Side-chain replacements in a minibinder against a Marinoscillum YhcH/YjgK/YiaL family protein

The target was a YhcH/YjgK/YiaL family protein from Marinoscillum.

Target sequence: MIIDQLANCERYYALGERFQKGFEHLLSTDFSQVAPGKYELDGDRLKVAVQEYESKQEADCKIEAHQRYADIQFIYAGEEMMGIDTLRDQQPTVPYNSEKDVYFFGKYDYKIKVTAGMFTVFFPQDIHMPGLSLGVASNVKKVVVKVLL

Starting binder sequence: RTAAEKLEEFLYQEEGFLKYLKENGGSLSPEEKRRAVNEMADMKEDFKEDYAKQAAKEAAAAQ

Modelled complex:
Amino acid sequence: MIIDQLANCERYYALGERFQKGFEHLLSTDFSQVAPGKYELDGDRLKVAVQEYESKQEADCKIEAHQRYADIQFIYAGEEMMGIDTLRDQQPTVPYNSEKDVYFFGKYDYKIKVTAGMFTVFFPQDIHMPGLSLGVASNVKKVVVKVLL
Amino acid sequence: RTAAEKLEEFLYQEEGFLKYLKENGGSLSPEEKRRAVNEMADMKEDFKEDYAKQAAKEAAAAQ
Repeated sequence: MIIDQLANCERYYALGERFQKGFEHLLSTDFSQVAPGKYELDGDRLKVAVQEYESKQEADCKIEAHQRYADIQFIYAGEEMMGIDTLRDQQPTVPYNSEKDVYFFGKYDYKIKVTAGMFTVFFPQDIHMPGLSLGVASNVKKVVVKVLL
Repeated sequence: RTAAEKLEEFLYQEEGFLKYLKENGGSLSPEEKRRAVNEMADMKEDFKEDYAKQAAKEAAAAQ
């Protein structure tokens, strides 16, 4: 996994052309003017979700991974904790859904704090539980770029 | 992605969830169990909506 400030994103362009295009979109867009919704930068190969929500308690979060897409999760406004683990031999709580490119897990080992101006990158081995509150629910505006691998 | 295919995938996922609880439920905290149950409940609601939309499309196309 990656965690960094958006200002440092150029060091990750070597991951691939669609990663670079995704990061350049994050750099060049004023998300205060973008409504929540789903957008396509390059069909199914590069998708963007703009989300607004309240951060949640543990029991209302989902521990998930993906197989076809990597996530770039950019916190535009607010902050959240993210549960983190590495996929090994864990049994999923719910098996892989090929239509939605998602499956779920029962546990995570680490938490990280992600604040406005920061992003994470999650690859298929990166189990993640986003959207966790710091203790009290608070508003978050997040941009998720789905990069087809 | 017919309605029948959506149902088949959901049943596979529900079966996997029940197997997970049977094999691992004793090692989960109450909070971990609640999260797992909430995940499956949310998936079931999503399935119901997706299934109903697709079944309606198929019924309309058959007319």

All structures and outcomes reported here were predicted by computation, and none was measured in an experiment.

1. The predicted effect of F17->M and N24->Q, both in the binder's first helix, was detrimental relative to the starting design. F17 had rested against target V94, and N24 had hydrogen-bonded to target Q91. The variant could not be placed reliably on the target, so no new contacts were available to explain the loss. The starting design remained the incumbent.

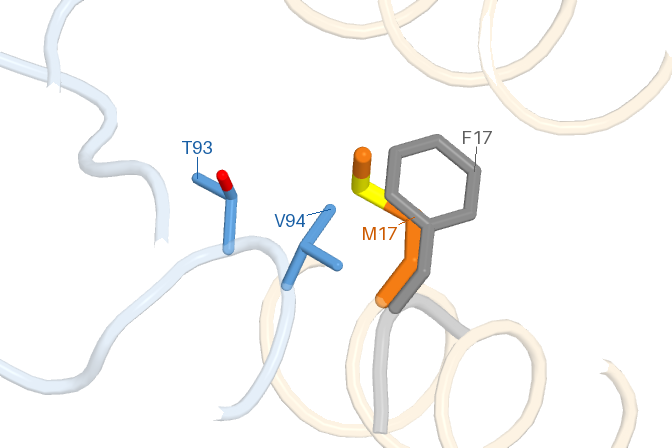
F17->M beside target T93 and V94, with the old side chain in gray, the new one in orange and target residues in blue. Dashes in these pictures mark polar contacts in a single prediction; a bond that most other predictions lack is treated as absent in the text.

2. The modeled complex suggested that Y20->T with N24->S left binding about unchanged, and the incumbent stayed. The Y20 ring had lain along target loop residues Q91, P92 and T93, whereas threonine only grazed the latter two, and S24 made no lasting contact. New contacts elsewhere, including a hydrogen bond from binder Q13 to the backbone of target P95, may have compensated.

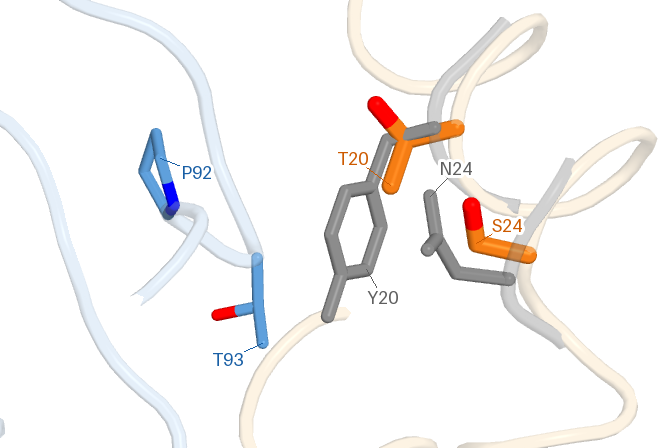
Y20->T and N24->S near target P92 and T93, with the old binder laid onto the new pose.

3. The design carrying R34->W and R35->K, in the second helix, looked like a large step backward in the prediction. R34 had touched only target A59. R35 had formed a salt bridge with target E58, hydrogen-bonded to the G106 backbone and packed against A59, C61, I63 and M129. No dependable complex emerged for the variant. Lysine keeps the charge but lacks arginine's broad hydrogen-bonding group, a plausible cause, although the bulky tryptophan could also have contributed.

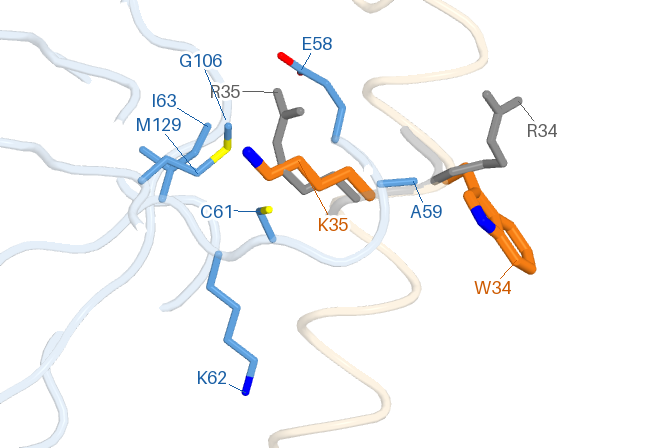
R35->K and R34->W laid onto the earlier design's pose, near target E58, A59, C61, I63, G106 and M129.

4. Predicted affinity for the variant with E9->D and E39->Q rose sharply, and it became the incumbent. In the first helix, E9 had hydrogen-bonded to target S98 but sat near the like charge of target E99, while the shorter aspartate made no steady contact. In the second helix, Q39 kept the packing on target K62 and F104 and the hydrogen bond to the I63 backbone, though not the one to T93. Binder F17 gained a backbone hydrogen bond with target T93. Both replacements withdrew negative charge from the interface, which may explain the gain, but their shares could not be separated.

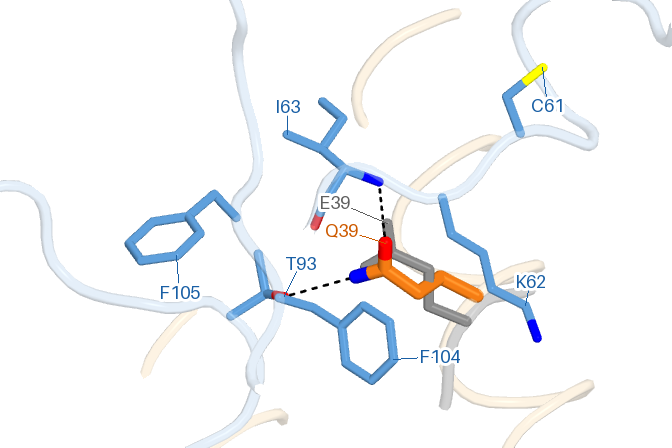
E39->Q among target K62, I63, T93 and F104.

5. Against the target, the design with N24->S and N38->H was predicted to perform far worse than the incumbent. S24 still hydrogen-bonded to target Q91, and H38, in the second helix, kept the bond to the target A59 backbone while adding contact with D60. Binder R35 lost its packing on target C61. Since serine at position 24 had been tolerated in design 2, crowding by the histidine ring was the likelier, though unproven, cause.

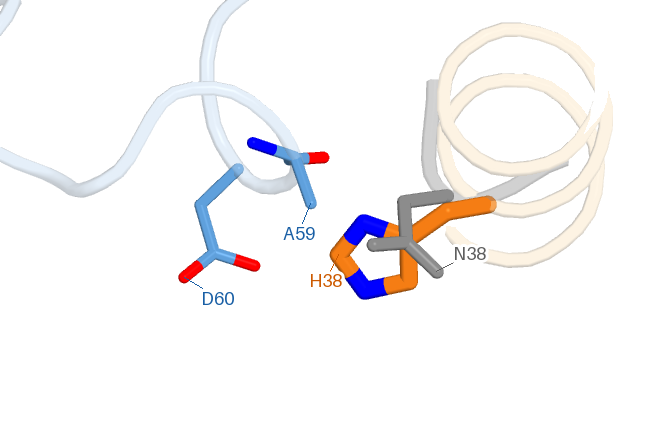
N38->H beside target A59 and D60.

6. Introducing Y20->L and R34->L gave much looser predicted binding. L20 lay against target P95 instead of Q91 and T93, and L34 gave up the contact with target A59. The hydrogen bonds from binder F17 to target T93 and from binder E23 to target Q91 also disappeared, suggesting that the first helix sat less well along this loop.

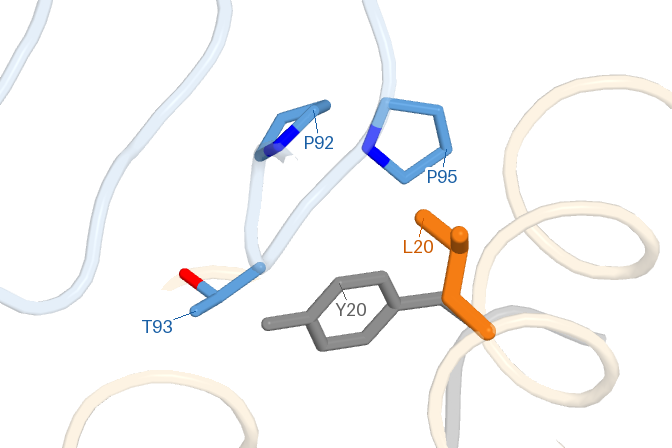
Y20->L near target P92, T93 and P95, with the old binder laid onto the new pose.

7. The computed effect of Y20->Q and E31->Y on binding was strongly detrimental. Y20 had packed against target Q91 and T93, and E31, early in the second helix, against target E58. The variant's placement was too uncertain to define contacts. Loss of the ring at position 20 was not a sufficient explanation, because threonine had been tolerated there in design 2.

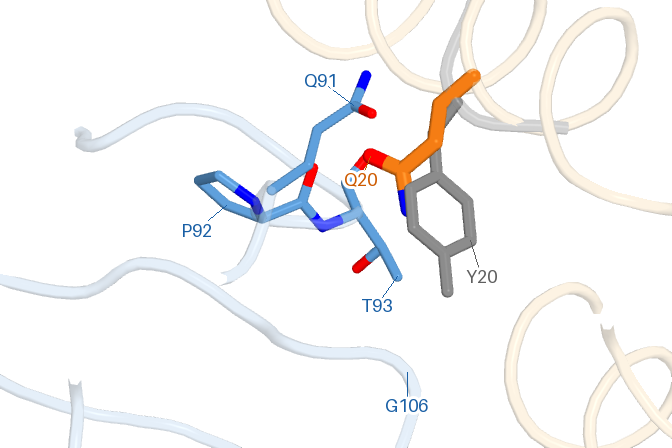
Y20->Q laid onto the earlier design's pose, near target Q91, P92, T93 and G106.

8. The modeled complex suggested that F17->Y with E23->Q bound about as well as the incumbent, which was retained. Y17 still rested on target V94 but lost the contacts with T93. Q23 hydrogen-bonded to target Q91 as the glutamate had, indicating that this first-helix contact did not require a charge.

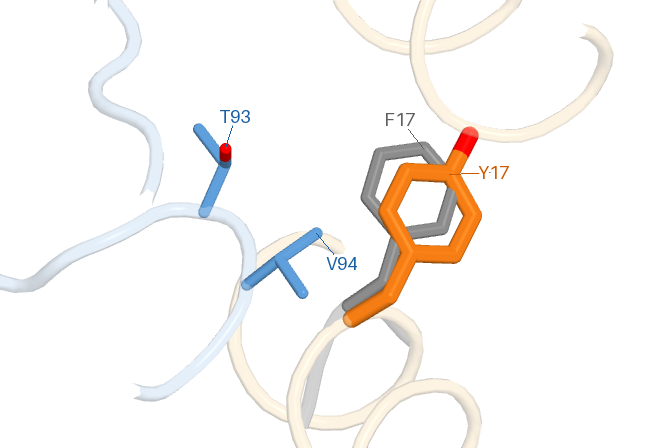
F17->Y beside target T93 and V94.

9. The design with N24->S and R35->E looked like a major setback in the prediction. It yielded no reliable complex in which to follow N24's former bond to target Q91 or R35's extensive contacts. Glutamate would put a negative charge where arginine had paired with target E58, making repulsion a reasonable inference.

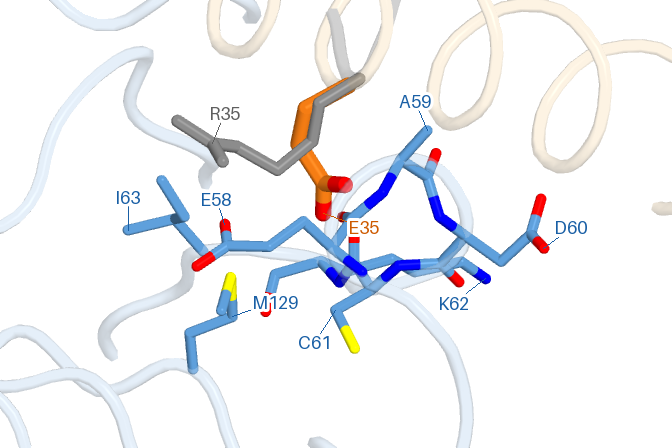
R35->E laid onto the earlier design's pose, near target E58, A59, D60, C61, I63 and M129.

10. Predicted affinity for the variant with R1->N and R35->L fell steeply. R1, in the binder's N-terminal loop, had only leaned on target E99, so the change at R35 was the stronger suspect. Leucine can supply nonpolar packing, but its side chain can neither pair with target E58 nor hydrogen-bond to the target G106 backbone. The new contacts could not be established.

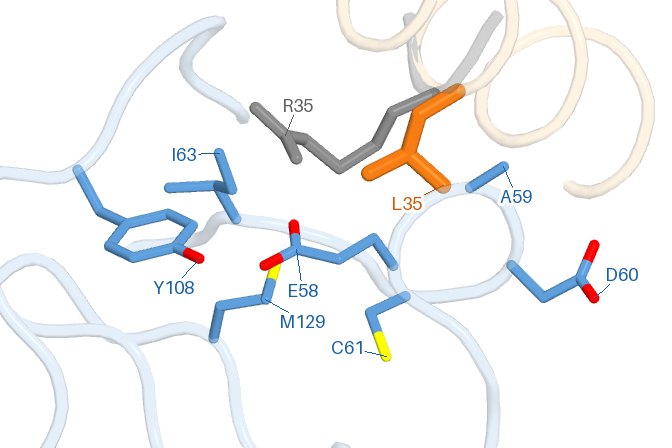
R35->L laid onto the earlier design's pose, near target E58, A59, C61, I63, Y108 and M129.

11. The design with D9->T and D42->Y performed worse than the incumbent in the prediction. Neither residue at position 9 engaged the target steadily. In the second helix, Y42 kept the aspartate's contact with target K62 and also reached F104, but the binder shifted, with Y12 and Q13 leaving target P95. The larger ring may have displaced the binder, and it also removed a charge complementary to target K62.

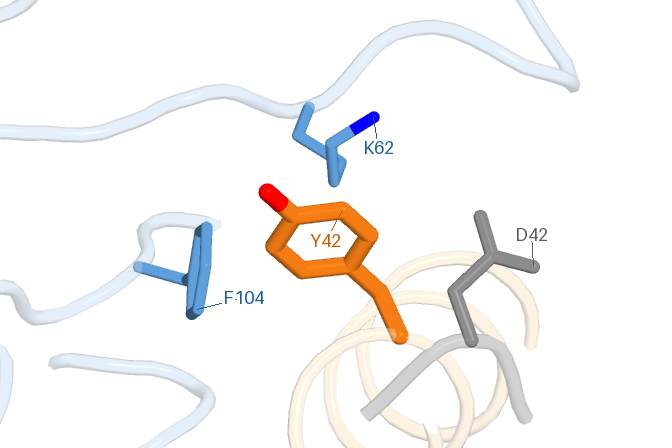
D42->Y beside target K62 and F104.

12. Introducing N38->L and D50->E loosened predicted binding. N38 had hydrogen-bonded to the target A59 backbone, which a leucine side chain cannot do, and L38 lay against target D60 instead. Farther along the second helix, D50 had formed a salt bridge with target K100, which the longer glutamate scarcely contacted. Either lost polar interaction could have accounted for the decline.

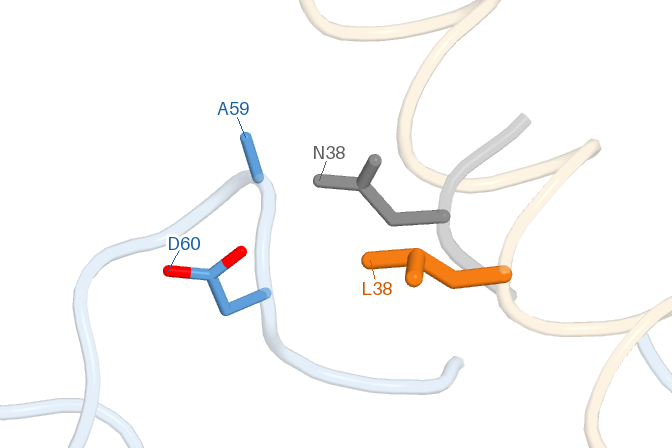
N38->L beside target A59 and D60.

13. The predicted effect of R1->I and S27->G was favorable, and this design became the incumbent. I1 only brushed target E99, against which arginine had packed. At the end of the first helix, G27 made a backbone hydrogen bond to target K107, where serine had made marginal contact. Glycine's flexibility may have eased that approach, but neither replacement was tested alone.

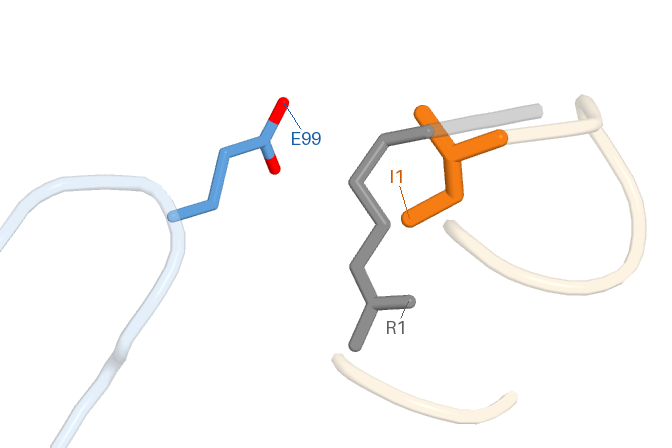
R1->I beside target E99.

14. The modeled complex suggested that G27->S with M43->V tightened binding, and both were carried forward. Restoring serine gave up the bond to target K107, which was therefore dispensable. V43, in the second helix, packed against target V94 and F104 as methionine had. Binder Q39 regained its bond to the target I63 backbone, and binder Q13 took over from F17 against target V94. A compact, less flexible side chain at position 43 may have suited this nonpolar patch better.

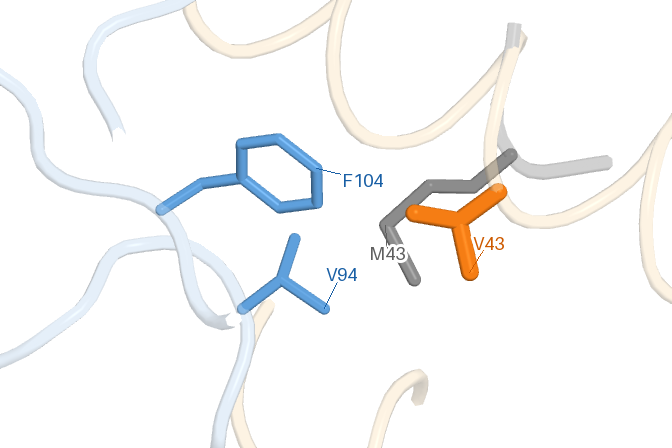
M43->V beside target V94 and F104.

15. The design with D9->Q and E31->T looked like an improvement in the prediction and became the incumbent. D9 had hardly reached target N97, whereas Q9 packed against it and hydrogen-bonded to the target Y96 backbone. E31 had sat close to the like charge of target E58, while T31 rested on target A59. Both replacements put neutral polar groups in place of acids near acidic parts of the target, and either or both may have helped.

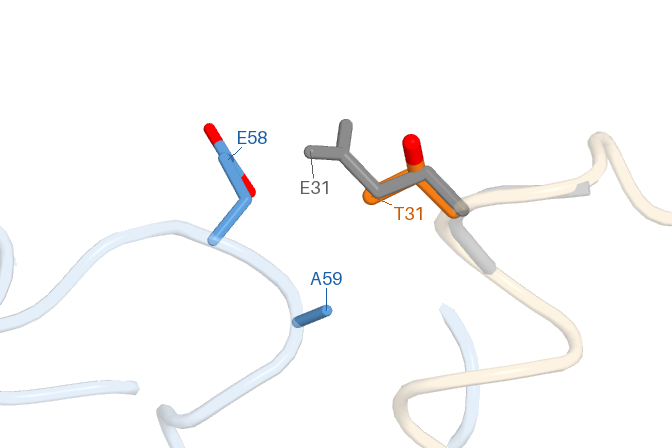
E31->T beside target E58 and A59.

16. Predicted affinity for the variant with K19->T and A36->Q dropped sharply. Position 19, in the first helix, stayed at the fringe of target Q91. In the second helix, Q36 packed against and hydrogen-bonded to target T93, which alanine had only skimmed. However, binder Y20, E32 and R35 lost contact with target P92, K107 and M129, respectively. The longer side chain may have wedged the surfaces apart at a cost greater than its new bond repaid.

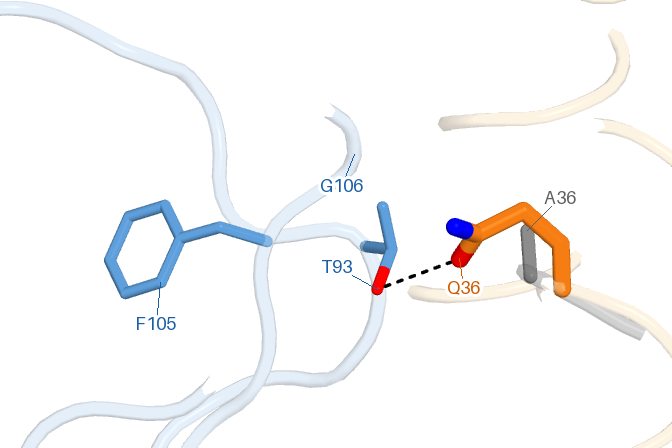
A36->Q near target T93, F105 and G106.

17. The design with E23->K and Q39->A was predicted to perform on par with the incumbent and was not adopted. K23 lost the hydrogen bond to target Q91. A39 kept contact with target K62 but gave up the packing on F104 and the bonds to T93 and the I63 and F105 backbones. The contacts did not explain this tolerance. It suggested that any benefit from position 39 in design 4 owed more to removing the acid than to glutamine itself.

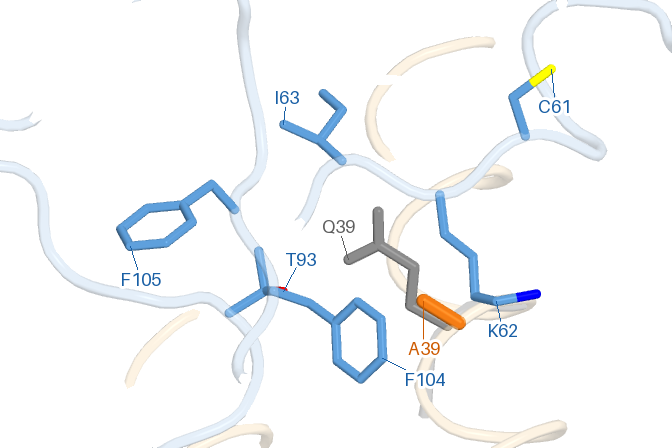
Q39->A among target K62, I63, T93, F104 and F105.

18. Introducing F17->I and V43->Y produced much weaker predicted binding. F17 had by then been only loosely engaged, and I17 gained packing on target V94 and a backbone hydrogen bond with T93. Y43 kept contact with target V94 but lost F104, while binder Q9 and Q39 lost their bonds to the backbones of target Y96 and F105, respectively. Tyrosine may have been too bulky for a site that accepted methionine and valine, although a cost from isoleucine was not excluded.

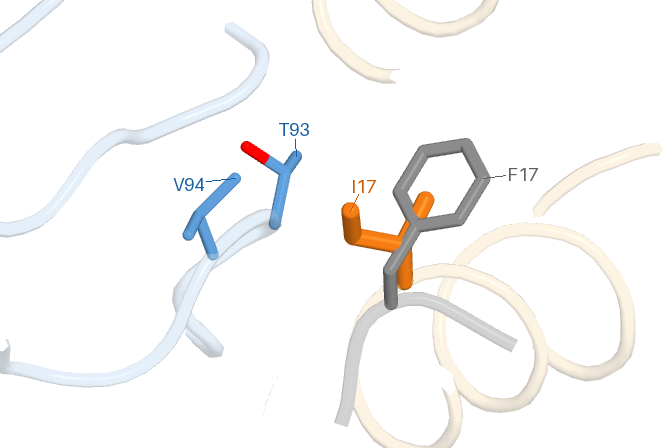
F17->I beside target T93 and V94.

19. The computed effect of T31->G and R35->V on binding was severely detrimental. G31 lost the contact with target A59. V35 retained only the packing on target I63, without the salt bridge to E58, the bond to G106 or the contacts with A59, C61 and M129. Valine appeared to lack both the reach and the charge for this site, and glycine may also have destabilized the second helix.

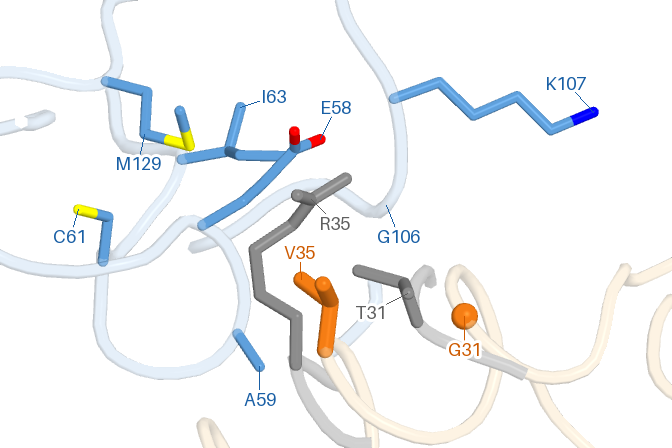
R35->V and T31->G near target E58, A59, C61, I63, G106 and M129.

Design 15 was the best overall and was predicted to bind far better than the start, with a confidently modeled interface. It differed from the starting design by R1->I, E9->Q, E31->T, E39->Q and M43->V.

Final binder sequence: ITAAEKLEQFLYQEEGFLKYLKENGGSLSPTEKRRAVNQMADVKEDFKEDYAKQAAKEAAAAQ

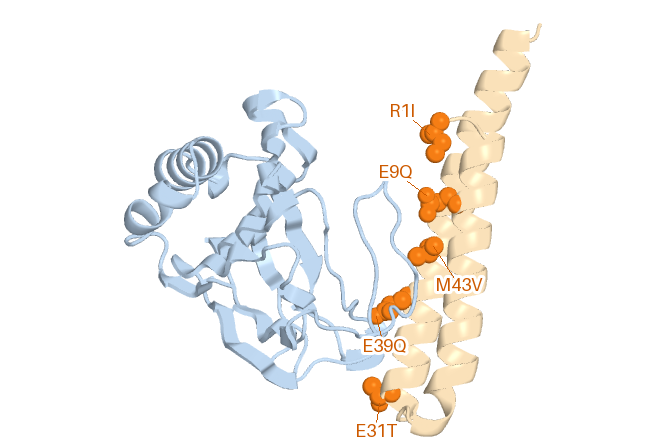
The whole final complex, with the target in pale blue, the binder in pale orange and the side chains that differ from the start as orange spheres.

Because replacements came in pairs, the preferences at single positions were inferences. Most consistently, the predictions favored arginine at binder position 35, where it paired with target E58, bonded to the G106 backbone and packed against A59, C61, I63 and M129. Every design with lysine, glutamate, leucine or valine there fared far worse. Along the same helix, they favored a small residue at 36, asparagine at 38 for the target A59 backbone, and compact, nonpolar valine at 43 for target V94 and F104. Aspartates at 42 and 50 suited target K62 and K100.

The predictions also favored neutral side chains at binder positions 9, 31 and 39, with glutamine, threonine and glutamine in the best design and alanine tolerated at 39. On the first helix, Y12, Q13, Y20 and N24 followed the target loop from Q91 to P95. Tyrosine remained the preferred choice at 20, although threonine was tolerated, and position 23 accepted either charge or none. The features to avoid were acids close to target E58 or E99, loss of the arginine at 35, and bulkier side chains at 36, 38, 42 or 43, which accompanied weaker predicted binding even when they added contacts of their own.